Designing a nanobody against a Nannocystis DUF4398 protein

How do you grip a surface where oily side chains lie among charged ones? Burying hydrocarbon is usually rewarded, but taking water away from a charge or a backbone amide has a cost unless a partner replaces it. Our target, a DUF4398 domain-containing protein from Nannocystis, poses this problem across a site made of helices, a short strand and loops.

Target sequence: MPRLSLGLWLVLVFACGESPREVYTQGMKAEGEAERGPCKLVFDPQIGQNVISGDQIQSCLKGQEEALALYDKASALGLKDLDFERTRERARERAKRLQGMLTTLRELEQPEYPGGKAP

Starting nanobody sequence: EVQLVESGGGLVQPGRSLTLSCAASGFTVSDYAMGWYRQAPGKQRELVAAIIGVVYTYADSVKGRFTISRDNAKNSIYLQMNSLRPEDTALYYCALKVKVIRGGSLESEHYWGQGTQVTVSS

The two are predicted to dock like this:
Amino acid sequence: MPRLSLGLWLVLVFACGESPREVYTQGMKAEGEAERGPCKLVFDPQIGQNVISGDQIQSCLKGQEEALALYDKASALGLKDLDFERTRERARERAKRLQGMLTTLRELEQPEYPGGKAP
Amino acid sequence: EVQLVESGGGLVQPGRSLTLSCAASGFTVSDYAMGWYRQAPGKQRELVAAIIGVVYTYADSVKGRFTISRDNAKNSIYLQMNSLRPEDTALYYCALKVKVIRGGSLESEHYWGQGTQVTVSS
């Protein structure tokens, strides 16, 4: 098996390194750290509601994308149960929503005149 | 028919405070991205503060001194300006940002009020 030994060795190391369920658990840990950290809304007494800054949204997205990458890895390793698939899909939807928020914030910082109504 | 009416500007001494108000009609303020912009003579209009849902941001030059807020019952946004400095002198605009489809493309459009003057001078 010498011609396939490197390729077989890489597959065996990859497949034996982490089980799909261990990778899923790592994803849930990363998601939880993001939710308790940069994704957490903080009450602002002057606004009177729970809020989050644009800078924290960027950090929140990074944490959620880390979790999503681990969920995608678990899926590639063969994890298929229904609760996992729901968790993975929710993570994808969260990341998409956070990215949309960041796009909107960046557009606010680039003030163009209203739809061709420049002065 | 979108209308944005700013008020609360005036002449004040450095270190004092003002509260700007923006009364909105024709739409619900909580549903859209809204902000305060300012333009000093000879300068470009710049973002001061914005709010979208529970997310808000400030220009670096006003962080810690200015606070944006929203009152959904009065369909209004506010800018609390503390520790005013002469460089805060400008015409302040309330703005609504919407997304519209033009020719099959998604584009951004701002609606502006007429502005309220803030002058900070001894």
């Amino acid at each position: 098996m010498p011609r396939l030994s490197l390729g077989l060795w890489l597959v065996l190391v990859f497949a034996c390194g982490e089980s799909p369920r261990e990778v899923y658990t790592q994803g849930m840990k990363a998601e939880g750290e993001a939710e308790r950290g940069p994704c957490k809304l903080v009450f602002d007494p002057q606004i009177g509601q729970n809020v989050i800054s644009g800078d924290q949204i960027q950090s929140c997205l990074k944490g959620q994308e880390e979790a999503l990458a681990l969920y995608d890895k678990a899926s590639a390793l063969g994890l298929k149960d229904l609760d996992f698939e729901r968790t993975r899909e929710r993570a994808r939807e969260r990341a998409k929503r956070l990215q949309g928020m960041l796009t909107t914030l960046r557009e606010l910082e680039q003030p163009e005149y209203p739809g061709g109504k420049a002065p | 028919e979108v209308q944005l009416v700013e008020s609360g500007g005036g002449l004040v001494q450095p270190g004092r405070s003002l509260t700007l108000s923006c009364a909105a009609s024709g739409f619900t303020v909580s549903d859209y991205a809204m902000g305060w912009y300012r333009q000093a003579p000879g300068k470009q209009r710049e973002l001061v503060a914005a709010i979208i849902g529970v997310v808000y941001t400030y220009a670096d030059s006003v962080k810690g001194r200015f606070t944006i807020s929203r009152d959904n019952a009065k369909n209004s946004i506010y800018l609390q300006m503390n520790s005013l400095r002469p460089e805060d002198t400008a015409l302040y605009y309330c703005a609504l940002k919407v997304k519209v489809i033009r020719g099959g493309s998604l584009e951004s459009e701002h609606y502006w009020g007429q502005g309220t003057q803030v002058t900070v001078s001894s």

Residues are numbered sequentially along each chain, with no antibody numbering scheme. Every structure and binding effect here is a prediction model's presumably sensible guess, and none has been measured.

At the start, the binder's second recognition loop, CDR2, pairs with the target strand, while CDR3 and the framework meet the helix carrying target E107 and L108. Each variant is compared with the reference, meaning the best design so far. Swaps are always in the binder.

What happens when we swap H to F at position 110, in CDR3?

Prediction: The swap is expected to enhance affinity. Histidine only grazes target E112, whereas phenylalanine rests against target L108 and P111. A nonpolar ring probably suits this hydrophobic patch better. This variant becomes the reference.

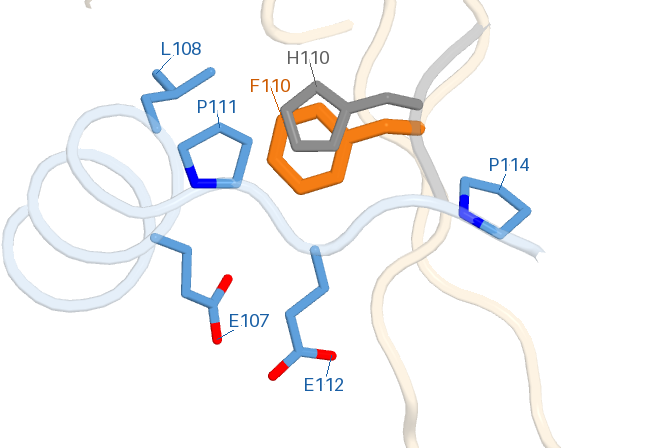
H to F at position 110, with the old side chain gray, the new one orange, and target residues including L108, P111 and E112 blue. Dashes in these pictures mark polar contacts in a single prediction; some don't hold up in repeat predictions, and the text doesn't count them.

What if we combine V to W at position 55 with Y to S at position 56, both in CDR2?

Prediction: Predicted affinity is lower, so the reference stays. Tryptophan keeps target M101 but trades I57 and L105 for L41, N50 and I52. Serine gives up tyrosine's packing around the strand, and the backbone hydrogen bonds rearrange, with binder V54 losing its bond to target I52. Either swap could be responsible.

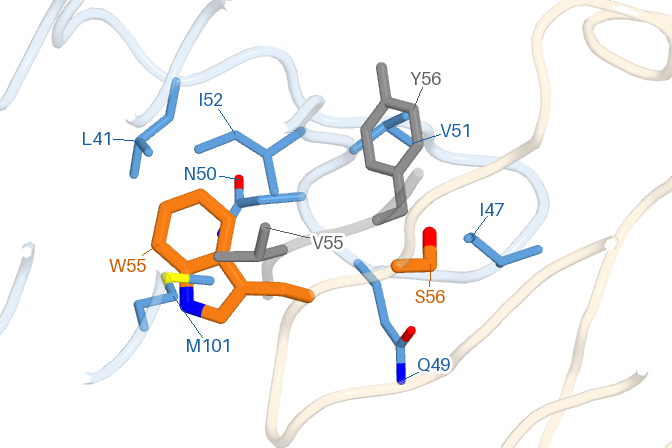
V to W at position 55 and Y to S at position 56, with target L41, N50, I52 and M101.

How about A to I at position 50 together with Y to W at position 58?

Prediction: This CDR2 pair is predicted to be tolerated, without benefit, and is not kept. Isoleucine reaches target L105 and L108, where alanine only brushes L108, and tryptophan finds target I47, where tyrosine has no steady partner. However, binder L47 loses target L108 and binder T57 loses target L105, so gains and losses may cancel.

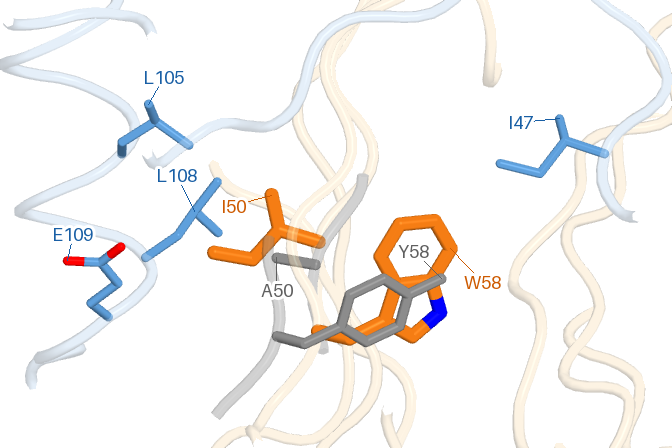
A to I at position 50 and Y to W at position 58, with target I47, L105 and L108.

What does V to Y at position 55 do alone?

Prediction: It is expected to reduce affinity sharply, and valine stays. Valine touches target I57, M101 and L105; tyrosine keeps the first two but exchanges L105 for target I52. A rigid ring with a polar tip may fit poorly in this hydrophobic space.

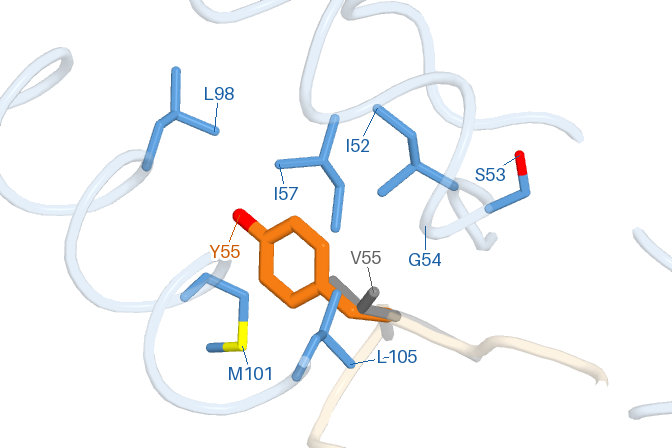
V to Y at position 55, with target I52, I57, M101 and L105.

And V to A at position 55, paired with Y to N at position 56?

Prediction: The pair is computed to be unfavorable and is dropped. Alanine reaches only target I57. Asparagine preserves the backbone hydrogen bonds to target I52 and G54 but loses tyrosine's packing. Less buried hydrophobic surface is a plausible cause, though we cannot separate the two swaps.

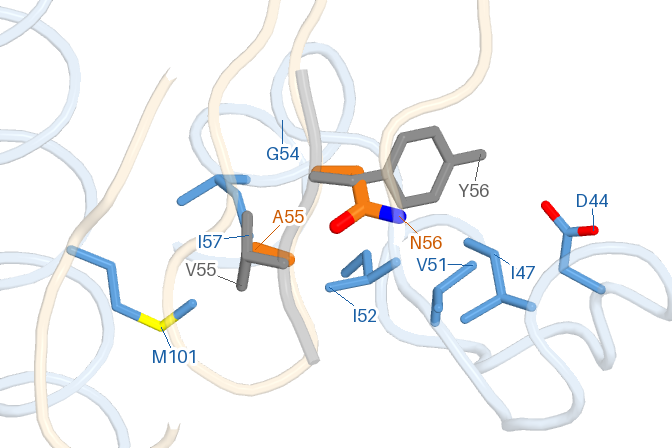
V to A at position 55 and Y to N at position 56, with target V51, I52, I57 and M101.

Back in CDR3, what follows from F to N at position 110?

Prediction: This swap is predicted to diminish binding. Asparagine forms a hydrogen bond with target E112 but leaves L108 and P111. That bond must compete with water and apparently cannot repay the lost packing. Phenylalanine stays.

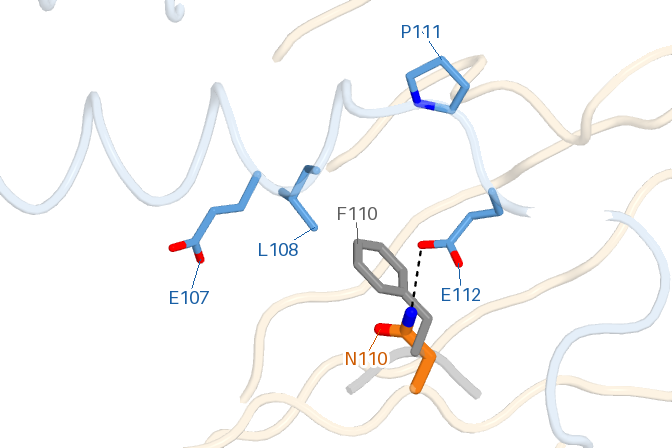
F to N at position 110, with target L108, P111 and E112.

Does G to Q at position 53, in CDR2, make a difference?

Prediction: Predicted affinity is essentially unchanged, and the reference stands. Both residues merely skim target Q49, so the added side chain seems to have little to engage.

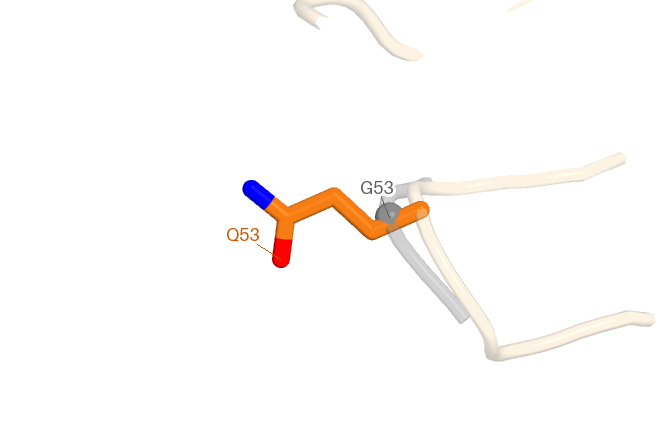
G to Q at position 53, with no target residue near enough to draw.

How does V to M at position 55 fare?

Prediction: It is predicted to boost binding and joins the reference. Methionine meets the same target residues as valine, I57, M101 and L105, so the partners alone do not explain the gain. Its longer, flexible chain may fill the space better. Elsewhere, binder R70 gains hydrogen bonds to the backbone of target Q46 and I47, while binder I52 loses contact with target T104 and L105.

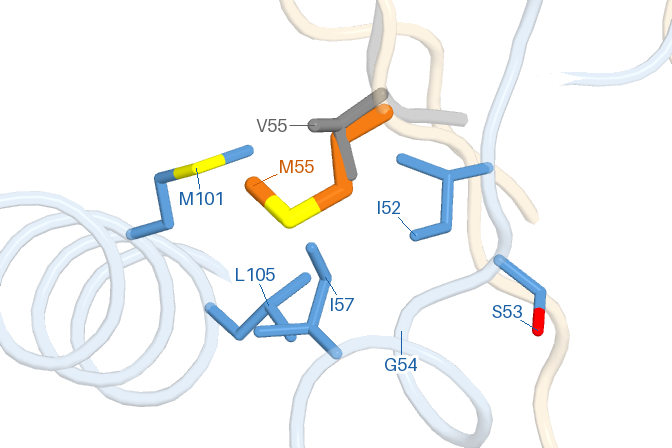
V to M at position 55, with target I57, M101 and L105.

What should we expect from K to L at position 97, in CDR3?

Prediction: On this reference, the swap is predicted to be damaging and is set aside. Lysine lies against target E107 and L108 and forms a salt bridge with E107. Leucine retains only L108, so losing the charge pair is a likely cost in this setting.

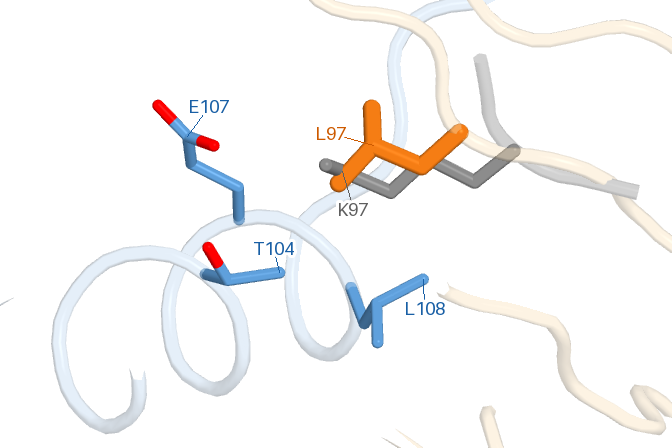
K to L at position 97, with target T104, E107 and L108.

What about Y to I at position 56?

Prediction: The change is computed to be neutral, so tyrosine remains. Isoleucine keeps the backbone hydrogen bonds and still leans on target I47 and V51, though it no longer packs against target I52 and S53. An aromatic ring appears unnecessary here.

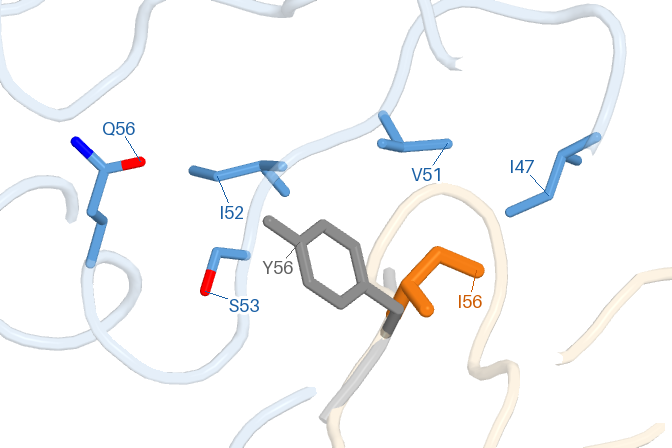
Y to I at position 56, with target I47, V51, I52 and S53.

What if I to E at position 52, in CDR2, accompanies K to L at position 97?

Prediction: Together they are predicted to be advantageous, and both enter the reference. Binder position 52 switches from touching target L108 to touching T104. Leucine again keeps target L108 without the salt bridge, and binder A50 now contacts L108 too. Since the leucine swap alone lowers predicted affinity, the swap at 52 reverses its outcome. The contacts do not show why, and we have no variant with the glutamate alone.

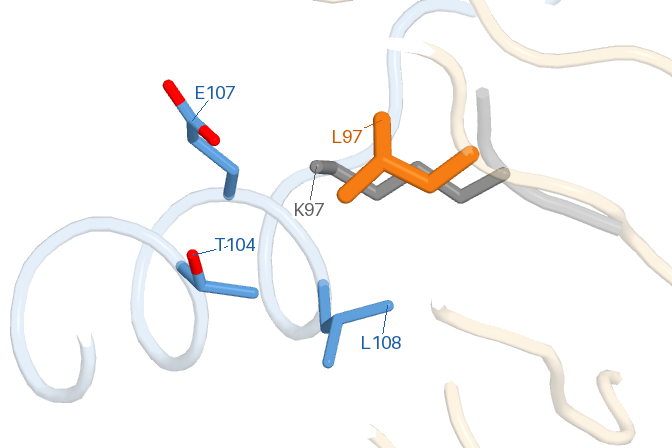
K to L at position 97, one swap of the pair, with target T104, E107 and L108.

What does E to A at position 52 now do?

Prediction: It is predicted to be tolerated, with no gain, and glutamate stays. Alanine makes only glancing contact with target T104 and L108, so glutamate's charge and its packing against T104 seem dispensable. Perhaps what matters alongside binder L97 is removing the branched isoleucine.

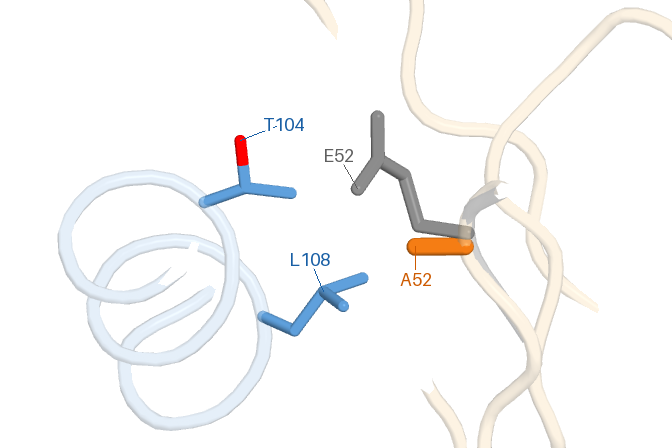
E to A at position 52, with target T104 and L108.

How does the interface respond to Y to W at position 56?

Prediction: Predicted affinity is much lower, and tyrosine is retained. Tryptophan has the same packing partners and backbone hydrogen bonds, so its own contacts leave the drop unexplained. Binder E52 loses target T104 and binder M55 loses target G54, hinting that the larger ring shifts the fit.

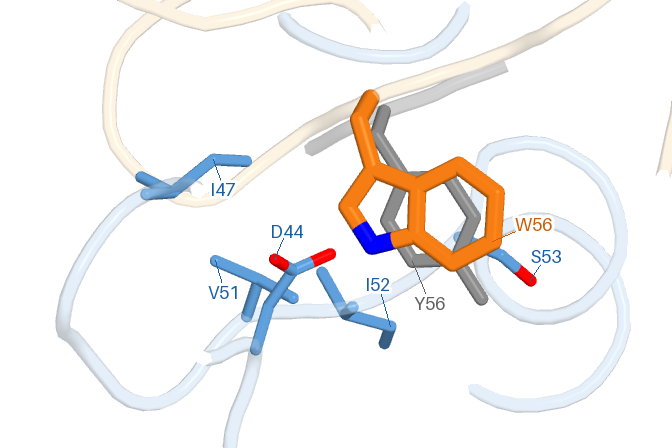
Y to W at position 56, with target I47, V51, I52 and S53.

What comes of I to L at position 51, in CDR2?

Prediction: Affinity is expected to stay about the same, and the swap is not kept. Both isomers touch target I47. Binder Y56 loses its own contact with that residue at no apparent cost.

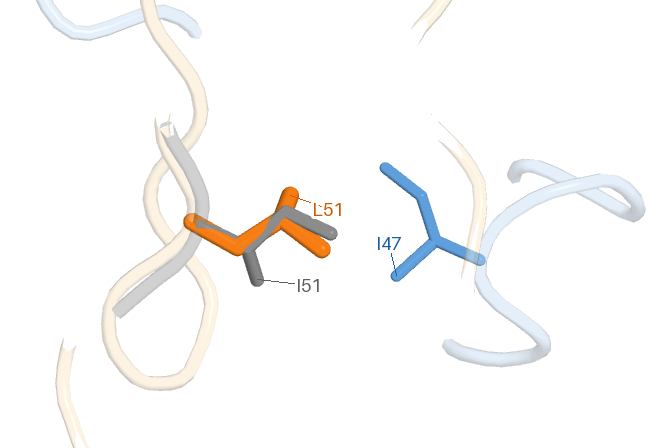
I to L at position 51, with target I47.

What is the effect of M to R at position 55?

Prediction: The swap is computed to be strongly unfavorable, so methionine stays. The variant cannot be placed reliably on the target, leaving no new contacts to interpret. Methionine sits against target G54, I57 and L105, and burying a charge there would presumably be costly.

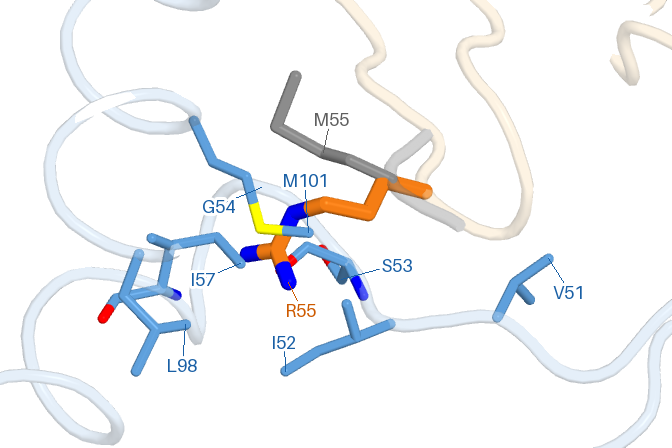
M to R at position 55, laid onto the reference's pose, with target G54, I57 and M101.

The best design overall carries H to F at position 110, V to M at position 55, I to E at position 52 and K to L at position 97. Its predicted affinity is far higher than the starting design's, and its interface is modelled with confidence.

Final sequence: EVQLVESGGGLVQPGRSLTLSCAASGFTVSDYAMGWYRQAPGKQRELVAAIEGVMYTYADSVKGRFTISRDNAKNSIYLQMNSLRPEDTALYYCALLVKVIRGGSLESEFYWGQGTQVTVSS

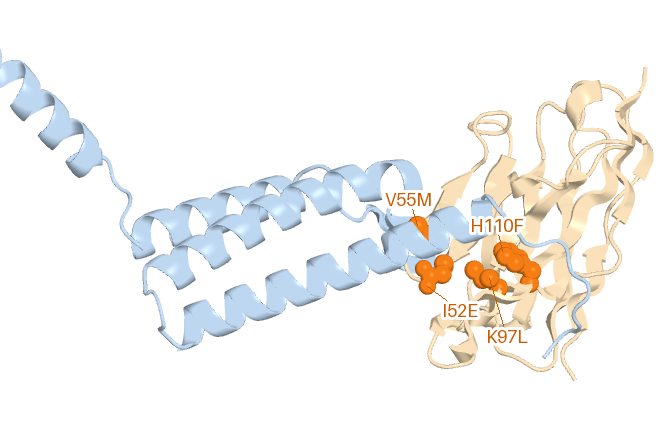
The whole final complex, with the target pale blue, the binder pale orange and side chains that differ from the start as orange spheres.

What, then, does this target want? Along its strand, the predictions favor backbone pairing through binder positions 54 and 56, with tyrosine or isoleucine at 56 covering target I47 and V51. Position 55 does best with a nonaromatic hydrophobic side chain reaching target I57 and L105, methionine ahead of valine.

On the helix, they favor surrounding target L108 with nonpolar groups from binder L47, A50, L97 and F110, while binder K99 and S108 supply polar partners for target E107. Positions 52 and 97 are best chosen together: leucine at 97 is favored with glutamate or alanine at 52, but not with isoleucine.

The predictions argue most strongly against tyrosine or arginine at 55 and tryptophan at 56. They also disfavor asparagine at 110, and pairing a very large or very small residue at 55 with a small polar one at 56.